User: The target is an endonuclease from the Terrabacteria group.

Target sequence: MPKSYNRDLILLAQDLRRNMTEQEKRLWYCFLRHHSLRFQRQKVIDPFIVDFYCAHAHLCIELDGDQHYTEEGLLYDAKRTRILNRYSLQVVRFSNSDVNNNFAAVCMSIDNEVKKQEHSLAENKNKQGEDKLDTGR

Starting minibinder sequence: MSEPMRLLKRLKEKFREDSLPRVVKDALGFATPEDRRELIRAFRKFRKTGSPKALERVFEIAKKYLPSDYRKVLS

Here is the predicted structure of the unmutated complex.
Amino acid sequence: MPKSYNRDLILLAQDLRRNMTEQEKRLWYCFLRHHSLRFQRQKVIDPFIVDFYCAHAHLCIELDGDQHYTEEGLLYDAKRTRILNRYSLQVVRFSNSDVNNNFAAVCMSIDNEVKKQEHSLAENKNKQGEDKLDTGR
Amino acid sequence: MSEPMRLLKRLKEKFREDSLPRVVKDALGFATPEDRRELIRAFRKFRKTGSPKALERVFEIAKKYLPSDYRKVLS
Repeated sequence: MPKSYNRDLILLAQDLRRNMTEQEKRLWYCFLRHHSLRFQRQKVIDPFIVDFYCAHAHLCIELDGDQHYTEEGLLYDAKRTRILNRYSLQVVRFSNSDVNNNFAAVCMSIDNEVKKQEHSLAENKNKQGEDKLDTGR
Repeated sequence: MSEPMRLLKRLKEKFREDSLPRVVKDALGFATPEDRRELIRAFRKFRKTGSPKALERVFEIAKKYLPSDYRKVLS
């Protein structure tokens, strides 16, 4: 793959960050930027750009308009999620309507998923530590 | 008002968001490498210049990779 594809995605992501939707602004400024874990907006995960990403929790958050809640839109979203799962990333999706009308529930769901991911990642790290015996002695 | 600008307005009305960047994002994940490059180039040109021709190119490419609800609005 030519390096120019990655550069083009980076430039598009910068543009998206400068022109957030109202729901993206609400989630970012009212919740995610104040979170104890670092979230990034419009993260390039080639070939995708995800709305919000937390490296520590291996978590992607996607805000979807009404087009994603038709039958075809749901199948489209499932395909995208399956691809991201192969990158070892968990995906949670919320509608723009959820952000507008059920904001506290959205934030609670994100925190629950972060906690779930943190526990899963800590268990894997402990297993890797047990398997990787350093015999510095 | 040019046809691509009318389509943009219809997207905003139908989906209740400023959805052009979202249209581009949704198409990118499944586009061929050639169409990705052209789609991004056309979108950046539209954002920089406001060119209706560039916007027309964005829609022409993106609708090949979008769910049918988008395509109905863009047709």

Reply: All structures and effects on binding described here come from computation, not experiment.

User: What does Leu28Val do in the binder's second helix?

Reply: It is predicted to be advantageous, and this variant becomes the parent sequence. Leucine rests against target Leu12, while valine touches both Leu9 and Leu12. The shorter, branched side chain may fit this hydrophobic patch more neatly.

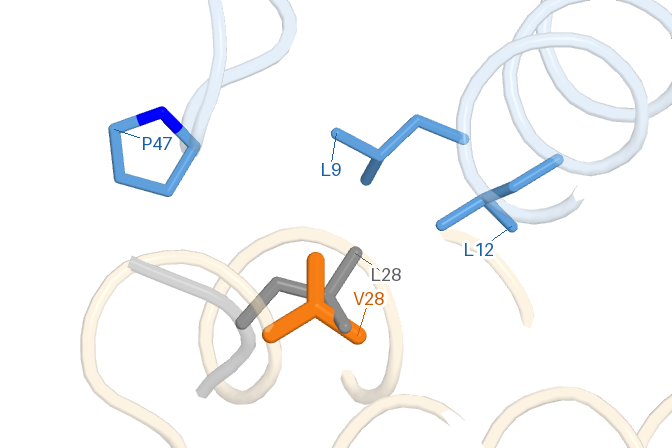
Leu28Val, with the old side chain in gray, the new one in orange, and target Leu9, Leu12 and Pro47 in blue. The close-ups each come from a single predicted structure, whose polar contacts are dashed; the text counts only contacts that most of the models share.

User: What about Lys25Ala+Phe30Leu, in the same helix?

Reply: Computed binding goes down. Lys25 lies against target Leu16 and Ile49, hydrogen bonds to Gln42 and the Ile49 backbone, and forms a salt bridge with Asp51. Alanine only grazes the target, whereas Leu30 keeps phenylalanine's partners. That suggests the lysine is the costlier loss, though the pair does not separate the effects.

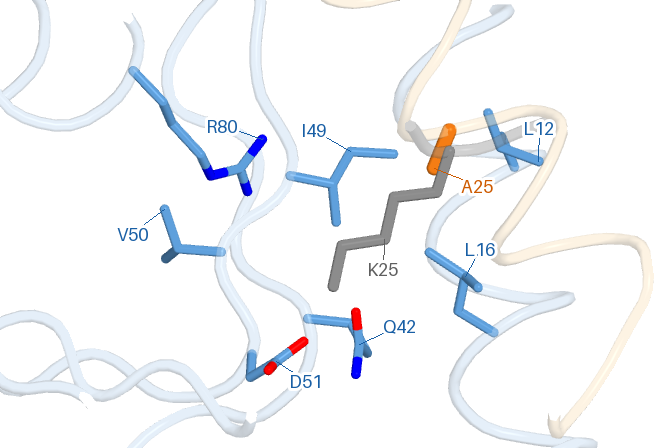
Lys25Ala among target Leu16, Gln42, Ile49 and Asp51.

User: And Phe30Tyr alone?

Reply: It is predicted to be tolerated, but is not carried forward. Either ring sits against target Phe48, Tyr76 and Lys79. Tyrosine adds hydrogen bonds to the backbone of target Tyr76 and Arg80, perhaps only repaying the cost of taking its hydroxyl out of water.

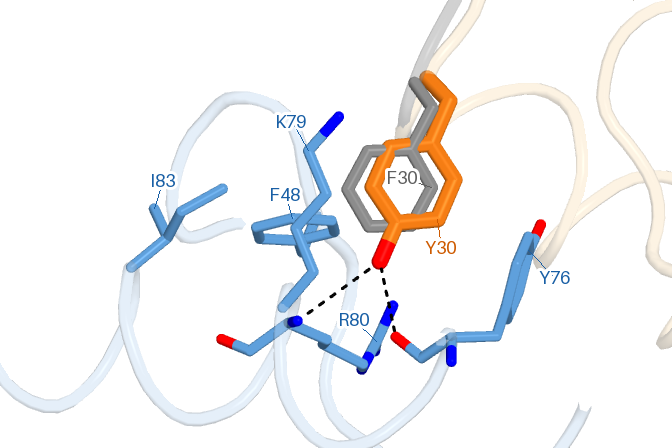
Phe30Tyr beside target Phe48, Tyr76, Lys79 and Arg80.

User: How does Glu17Lys+Gly29Ala fare?

Reply: It ranks about level with the parent sequence, which stays. Binder position 17, in a loop, has no lasting target contact with either charge. In the second helix, Ala29 settles against target Pro47 and Phe48, which glycine only brushes, but the pair brings no net gain.

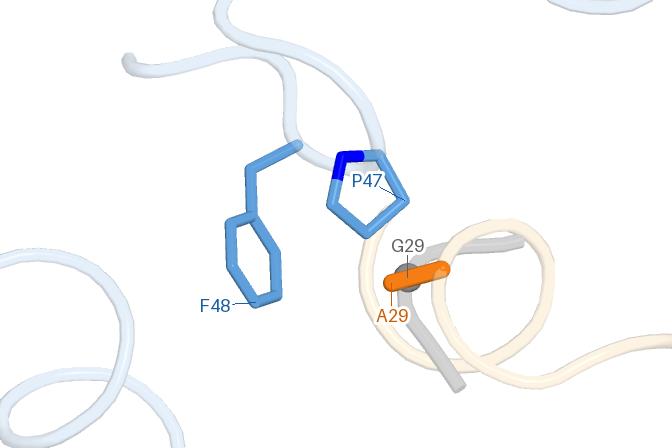
Gly29Ala next to target Pro47 and Phe48.

User: What happens with Phe43Lys+Pro67Tyr?

Reply: The modelled interface deteriorates sharply. In the parent sequence, Phe43 of the third helix meets target Leu12 and Asp15, and the loop residue Pro67 meets target Glu72 and Tyr76. The variant cannot be placed reliably, so its contacts are unknown. A charge beside leucine or a bulky ring in the loop could be responsible.

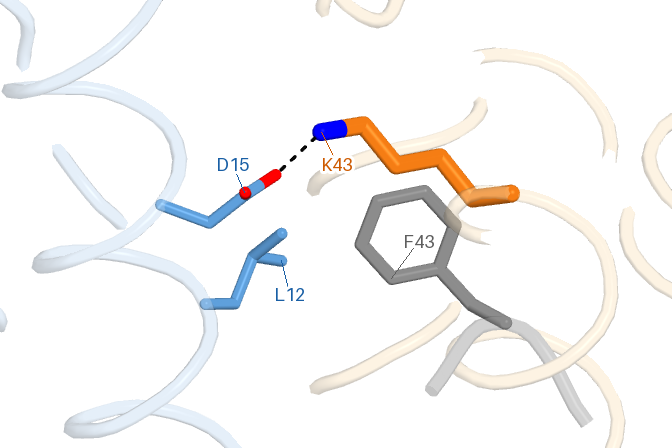
Phe43Lys with target Leu12 and Asp15.

User: What about Tyr70Gln, in the fifth helix?

Reply: Computed binding is essentially unchanged, and the mutation is not kept. Tyrosine touches and hydrogen bonds to target Gln67, while glutamine finds no steady partner. That contact seems dispensable, although a new salt bridge from binder Arg37 to target Asp8 may compensate.

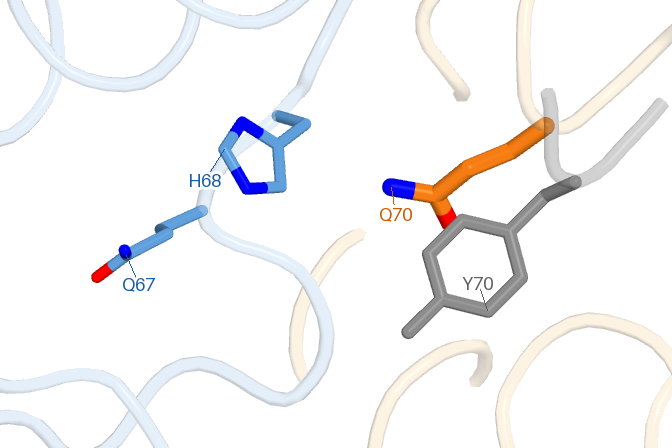
Tyr70Gln near target Gln67 and His68.

User: How does the trial of Asp18Asn+Tyr65Glu turn out?

Reply: It ranks far lower. The loop residue Asp18 has no stable contact, and asparagine merely skims target Thr21. In the fourth helix, Glu65 loses tyrosine's faint touch on target Tyr76. The binder shifts, and its Lys25 loses hydrogen bonds to target Gln42 and Ile49. The sparse contacts at the mutated sites do not explain so large an effect.

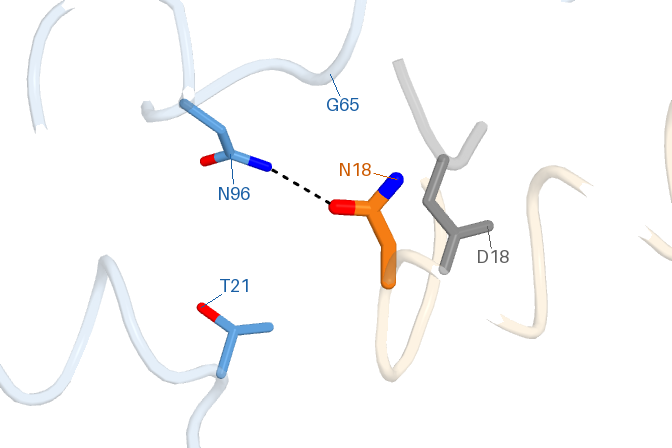
Asp18Asn near target Thr21, Gly65 and Asn96, with the old binder laid onto the new pose.

User: What does reversing a charge with Lys25Glu do?

Reply: It is predicted to be damaging. Glutamate still lies against target Leu16 and Ile49 and bonds to the Ile49 backbone, but trades the links to Gln42 and Asp51 for a salt bridge with Arg80. The site apparently prefers lysine's partnerships, despite the positive target Arg80 nearby.

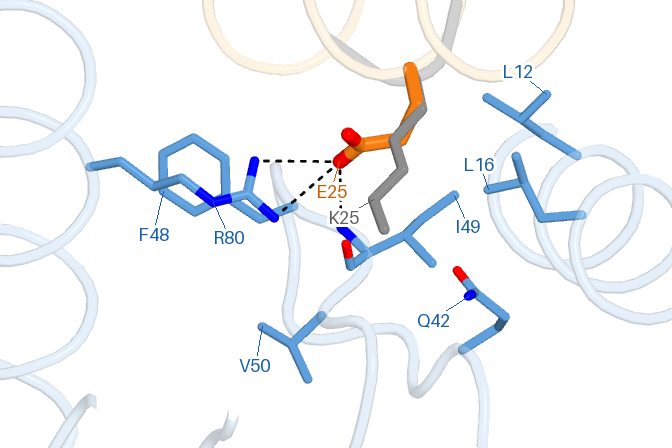
Lys25Glu among target Leu16, Gln42, Ile49 and Arg80.

User: And Pro21Val+Lys25Tyr, both in the second helix?

Reply: Computed binding goes down steeply. Pro21 has only a glancing contact with target Leu16, whereas Lys25 holds a polar network, and no dependable pose emerges once both are replaced. Tyrosine cannot reproduce the salt bridge to target Asp51, a plausible cause, though valine may contribute.

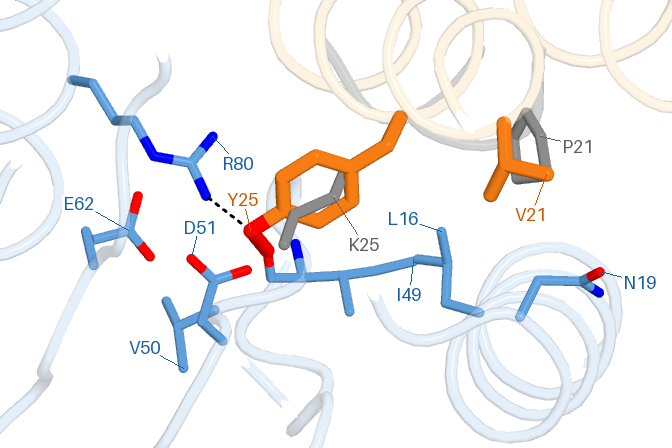
Pro21Val+Lys25Tyr with target Leu16, Asn19, Ile49 and Asp51.

User: What comes of Ile40Ala+Tyr70Phe?

Reply: The pair is predicted to be tolerated, leaving the parent sequence in place. In the third helix, Ile40 leans on target Asp8, which alanine scarcely reaches. Phe70 stays against target Gln67 without the hydrogen bond. New salt bridges, from binder Lys25 to target Glu24 and binder Arg37 to target Asp8, may offset these losses.

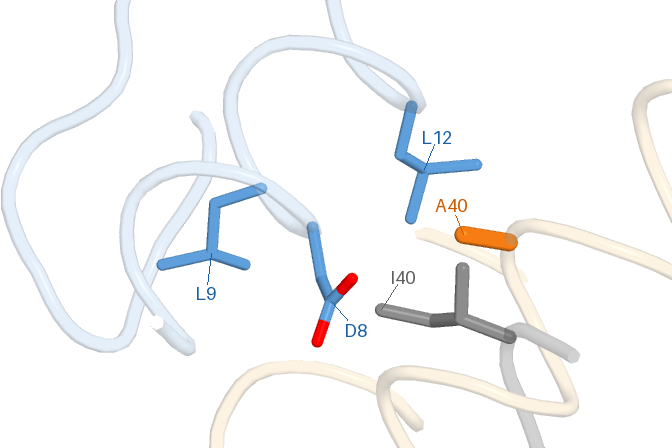
Ile40Ala facing target Asp8, Leu9 and Leu12.

User: How about Asp26Ile, in the second helix?

Reply: The modelled interface improves, and Ile26 joins Val28 in the parent sequence. Asp26 hydrogen bonds to target Tyr76 through its backbone. Isoleucine instead packs against that tyrosine, while the backbone of binder Tyr65 picks up a hydrogen bond to it. A hydrocarbon side chain probably suits the aromatic ring better than a carboxylate does.

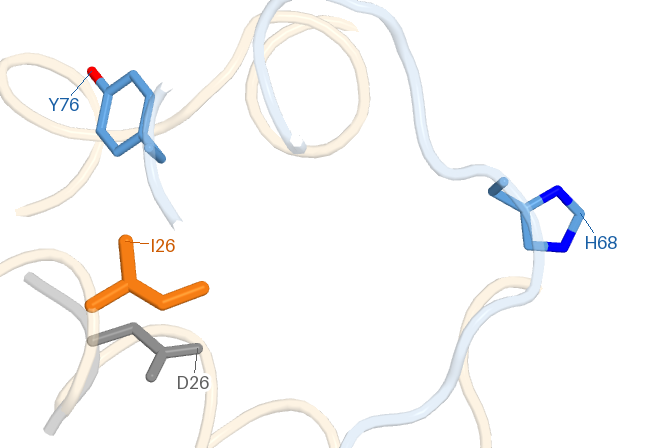
Asp26Ile beside target His68 and Tyr76.

User: What is the effect of Pro21Arg+Arg37Ser?

Reply: Computed binding goes up, and both mutations are carried forward. Where proline hardly reaches the target, Arg21 lies along target Leu16 and Thr21, hydrogen bonds to the Leu16 and Asn19 backbones, and forms a salt bridge with Glu24. In the third helix, Ser37 hydrogen bonds to target Asp8, and binder Arg41 takes over Arg37's salt bridge there. Arg21 looks influential, but this trial does not isolate it.

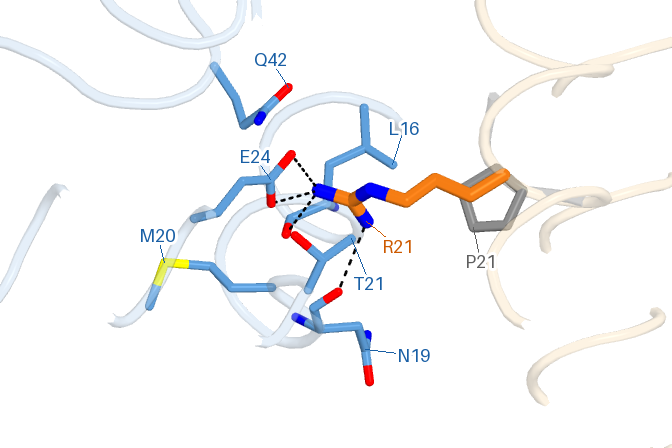
Pro21Arg among target Leu16, Asn19, Thr21 and Glu24.

User: What does Arg21Phe do at that position?

Reply: It ranks lower, so arginine stays. The ring contacts target Leu16 and Asn19 but supplies neither the backbone hydrogen bonds nor the salt bridge to Glu24. Bulk alone seems a poor substitute for those polar interactions.

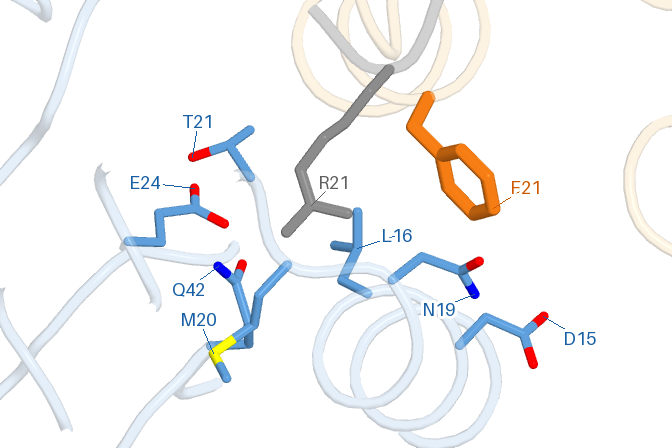
Arg21Phe with target Leu16, Asn19, Thr21 and Glu24.

User: And Gly29Asn+Ile40Leu?

Reply: This pair is predicted to be severely damaging. The binder adopts a different pose, with Asn29 bonding to the backbone of target Ile49, whereas glycine sits lightly by Pro47 and Phe48. Leu40 meets target Tyr5 in place of Asp8, Leu9 and Leu12. Crowding at binder position 29 could drive the move, but either mutation may be involved.

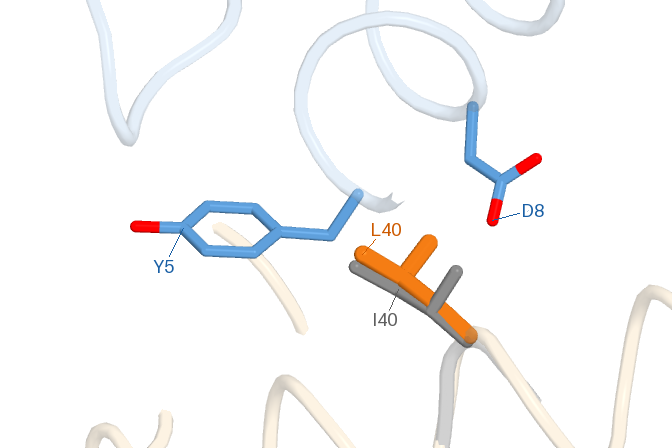
Ile40Leu near target Tyr5 and Asp8, with the old binder laid onto the new pose.

User: How does Lys25Gly compare with the parent sequence?

Reply: The modelled interface deteriorates. Glycine gives up the packing against target Leu16 and Ile49, the hydrogen bonds and the Asp51 salt bridge, leaving only a marginal contact with Arg80. It may also loosen the helix, but the alanine and glutamate variants likewise point to the value of lysine's side chain.

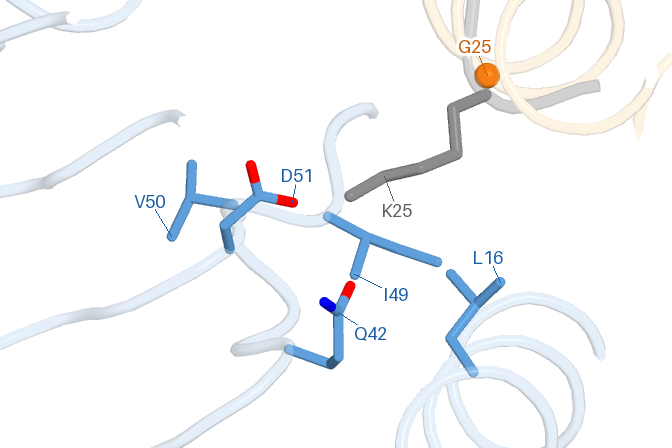
Lys25Gly facing target Leu16, Gln42, Ile49 and Asp51.

User: What about Gly29Leu by itself?

Reply: It ranks much lower. Leucine presses against target Phe48 and Arg80, where glycine makes little contact. Meanwhile binder Val28 loses target Leu12, and the backbone of binder Leu66 loses its hydrogen bond to target Tyr76. A large side chain probably wedges the surfaces apart in a space that can accommodate alanine.

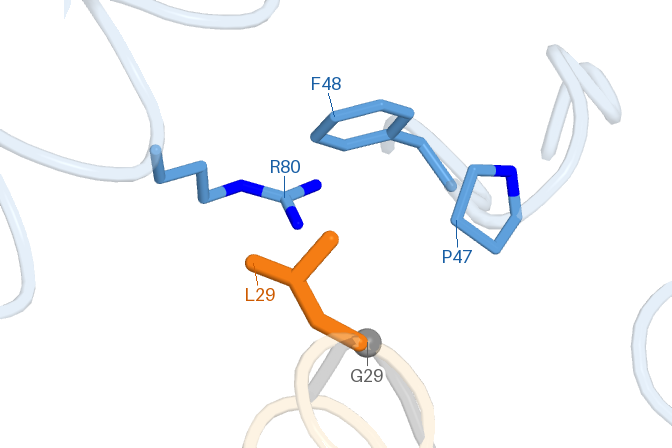
Gly29Leu beside target Pro47, Phe48 and Arg80.

User: What happens with Glu17Lys+Arg44Leu?

Reply: The variant ranks higher and becomes the parent sequence. Binder position 17 still has no steady partner. In the third helix, Leu44 keeps arginine's contact with target Leu11 and adds Asp15, while binder Arg22 gains a salt bridge to target Asp77. Better nonpolar packing is a reasonable explanation, though a longer-range charge effect from Lys17 cannot be excluded.

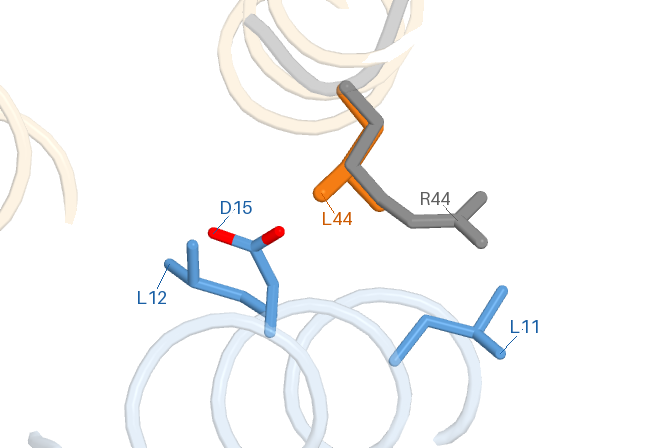
Arg44Leu facing target Leu11, Leu12 and Asp15.

User: How does Gly29Ala+Ile40Ala fare?

Reply: Computed binding goes down. Ala29 rests on target Phe48, and Ala40 keeps target Asp8 and Leu12 but loses Leu9. The backbone bond from binder Leu66 to target Tyr76 also disappears. Each mutation appears in an earlier tolerated pair, so their effects seem to depend on each other or on the surrounding sequence.

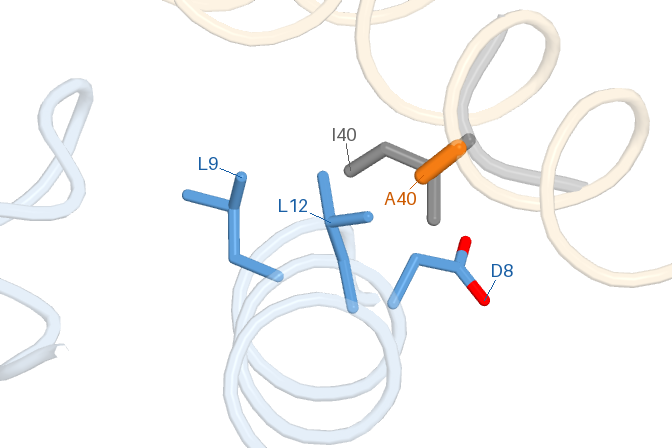
Ile40Ala with target Asp8, Leu9 and Leu12.

User: And Arg36Tyr+Arg41Glu, in the third helix?

Reply: The combination is predicted to be damaging. Arg36 lies against target Leu9, whereas tyrosine contacts Tyr5 and Asp8 and bonds to the Tyr5 backbone. Glu41 replaces a salt bridge to target Asp8 with a close approach of like charges. Repulsion may contribute, as may lost packing at binder Val28 and Phe30, but neither mutation is tested alone.

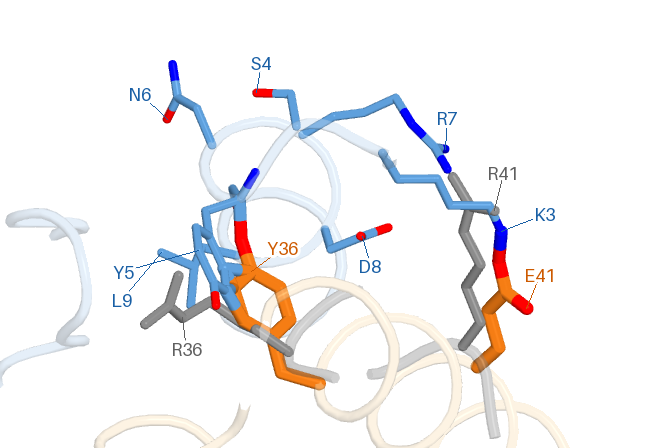
Arg36Tyr+Arg41Glu near target Tyr5, Asp8 and Leu9.

User: Which design ranks highest overall, and what does this target want from a binder?

Reply: The best carries Glu17Lys+Pro21Arg+Asp26Ile+Leu28Val+Arg37Ser+Arg44Leu. It ranks far higher than the start, and its interface is predicted with confidence.

Final sequence: MSEPMRLLKRLKEKFRKDSLRRVVKIAVGFATPEDRSELIRAFLKFRKTGSPKALERVFEIAKKYLPSDYRKVLS

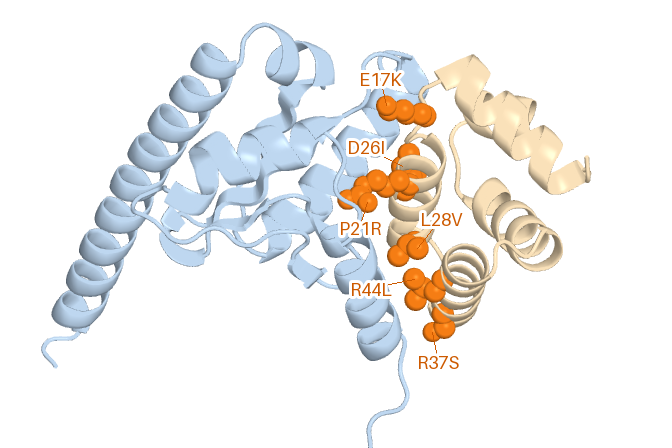
The whole final complex, with the target in pale blue, the binder in pale orange and the side chains that differ from the start as orange spheres.

The predictions favor an interface carried mainly by the binder's second and third helices. Long, positive side chains suit binder positions 21 and 25, with arginine reaching target Glu24 and the nearby backbone, and lysine reaching target Gln42 and Asp51. Binder Arg22, Arg41 and Arg47 pair with further acidic groups, and Ser37 hydrogen bonds to target Asp8.

Nonpolar side chains are favored on two patches. Binder Val28, Ile40, Phe43 and Leu44 cover the target's Leu9, Leu11 and Leu12, while binder Ile26, Phe30 and Pro67 gather around target Tyr76. Binder position 29 is best left very small, preferably glycine, whereas position 70 is permissive and position 30 accepts either phenylalanine or tyrosine.

The predictions argue against replacing binder Lys25, exchanging Arg21 for plain bulk, or putting a large residue at position 29. On the less direct evidence of paired mutations, they also discourage an acid facing target Asp8, a charge at binder position 43, and assuming that lightly contacting positions such as 18 and 65 are free to change.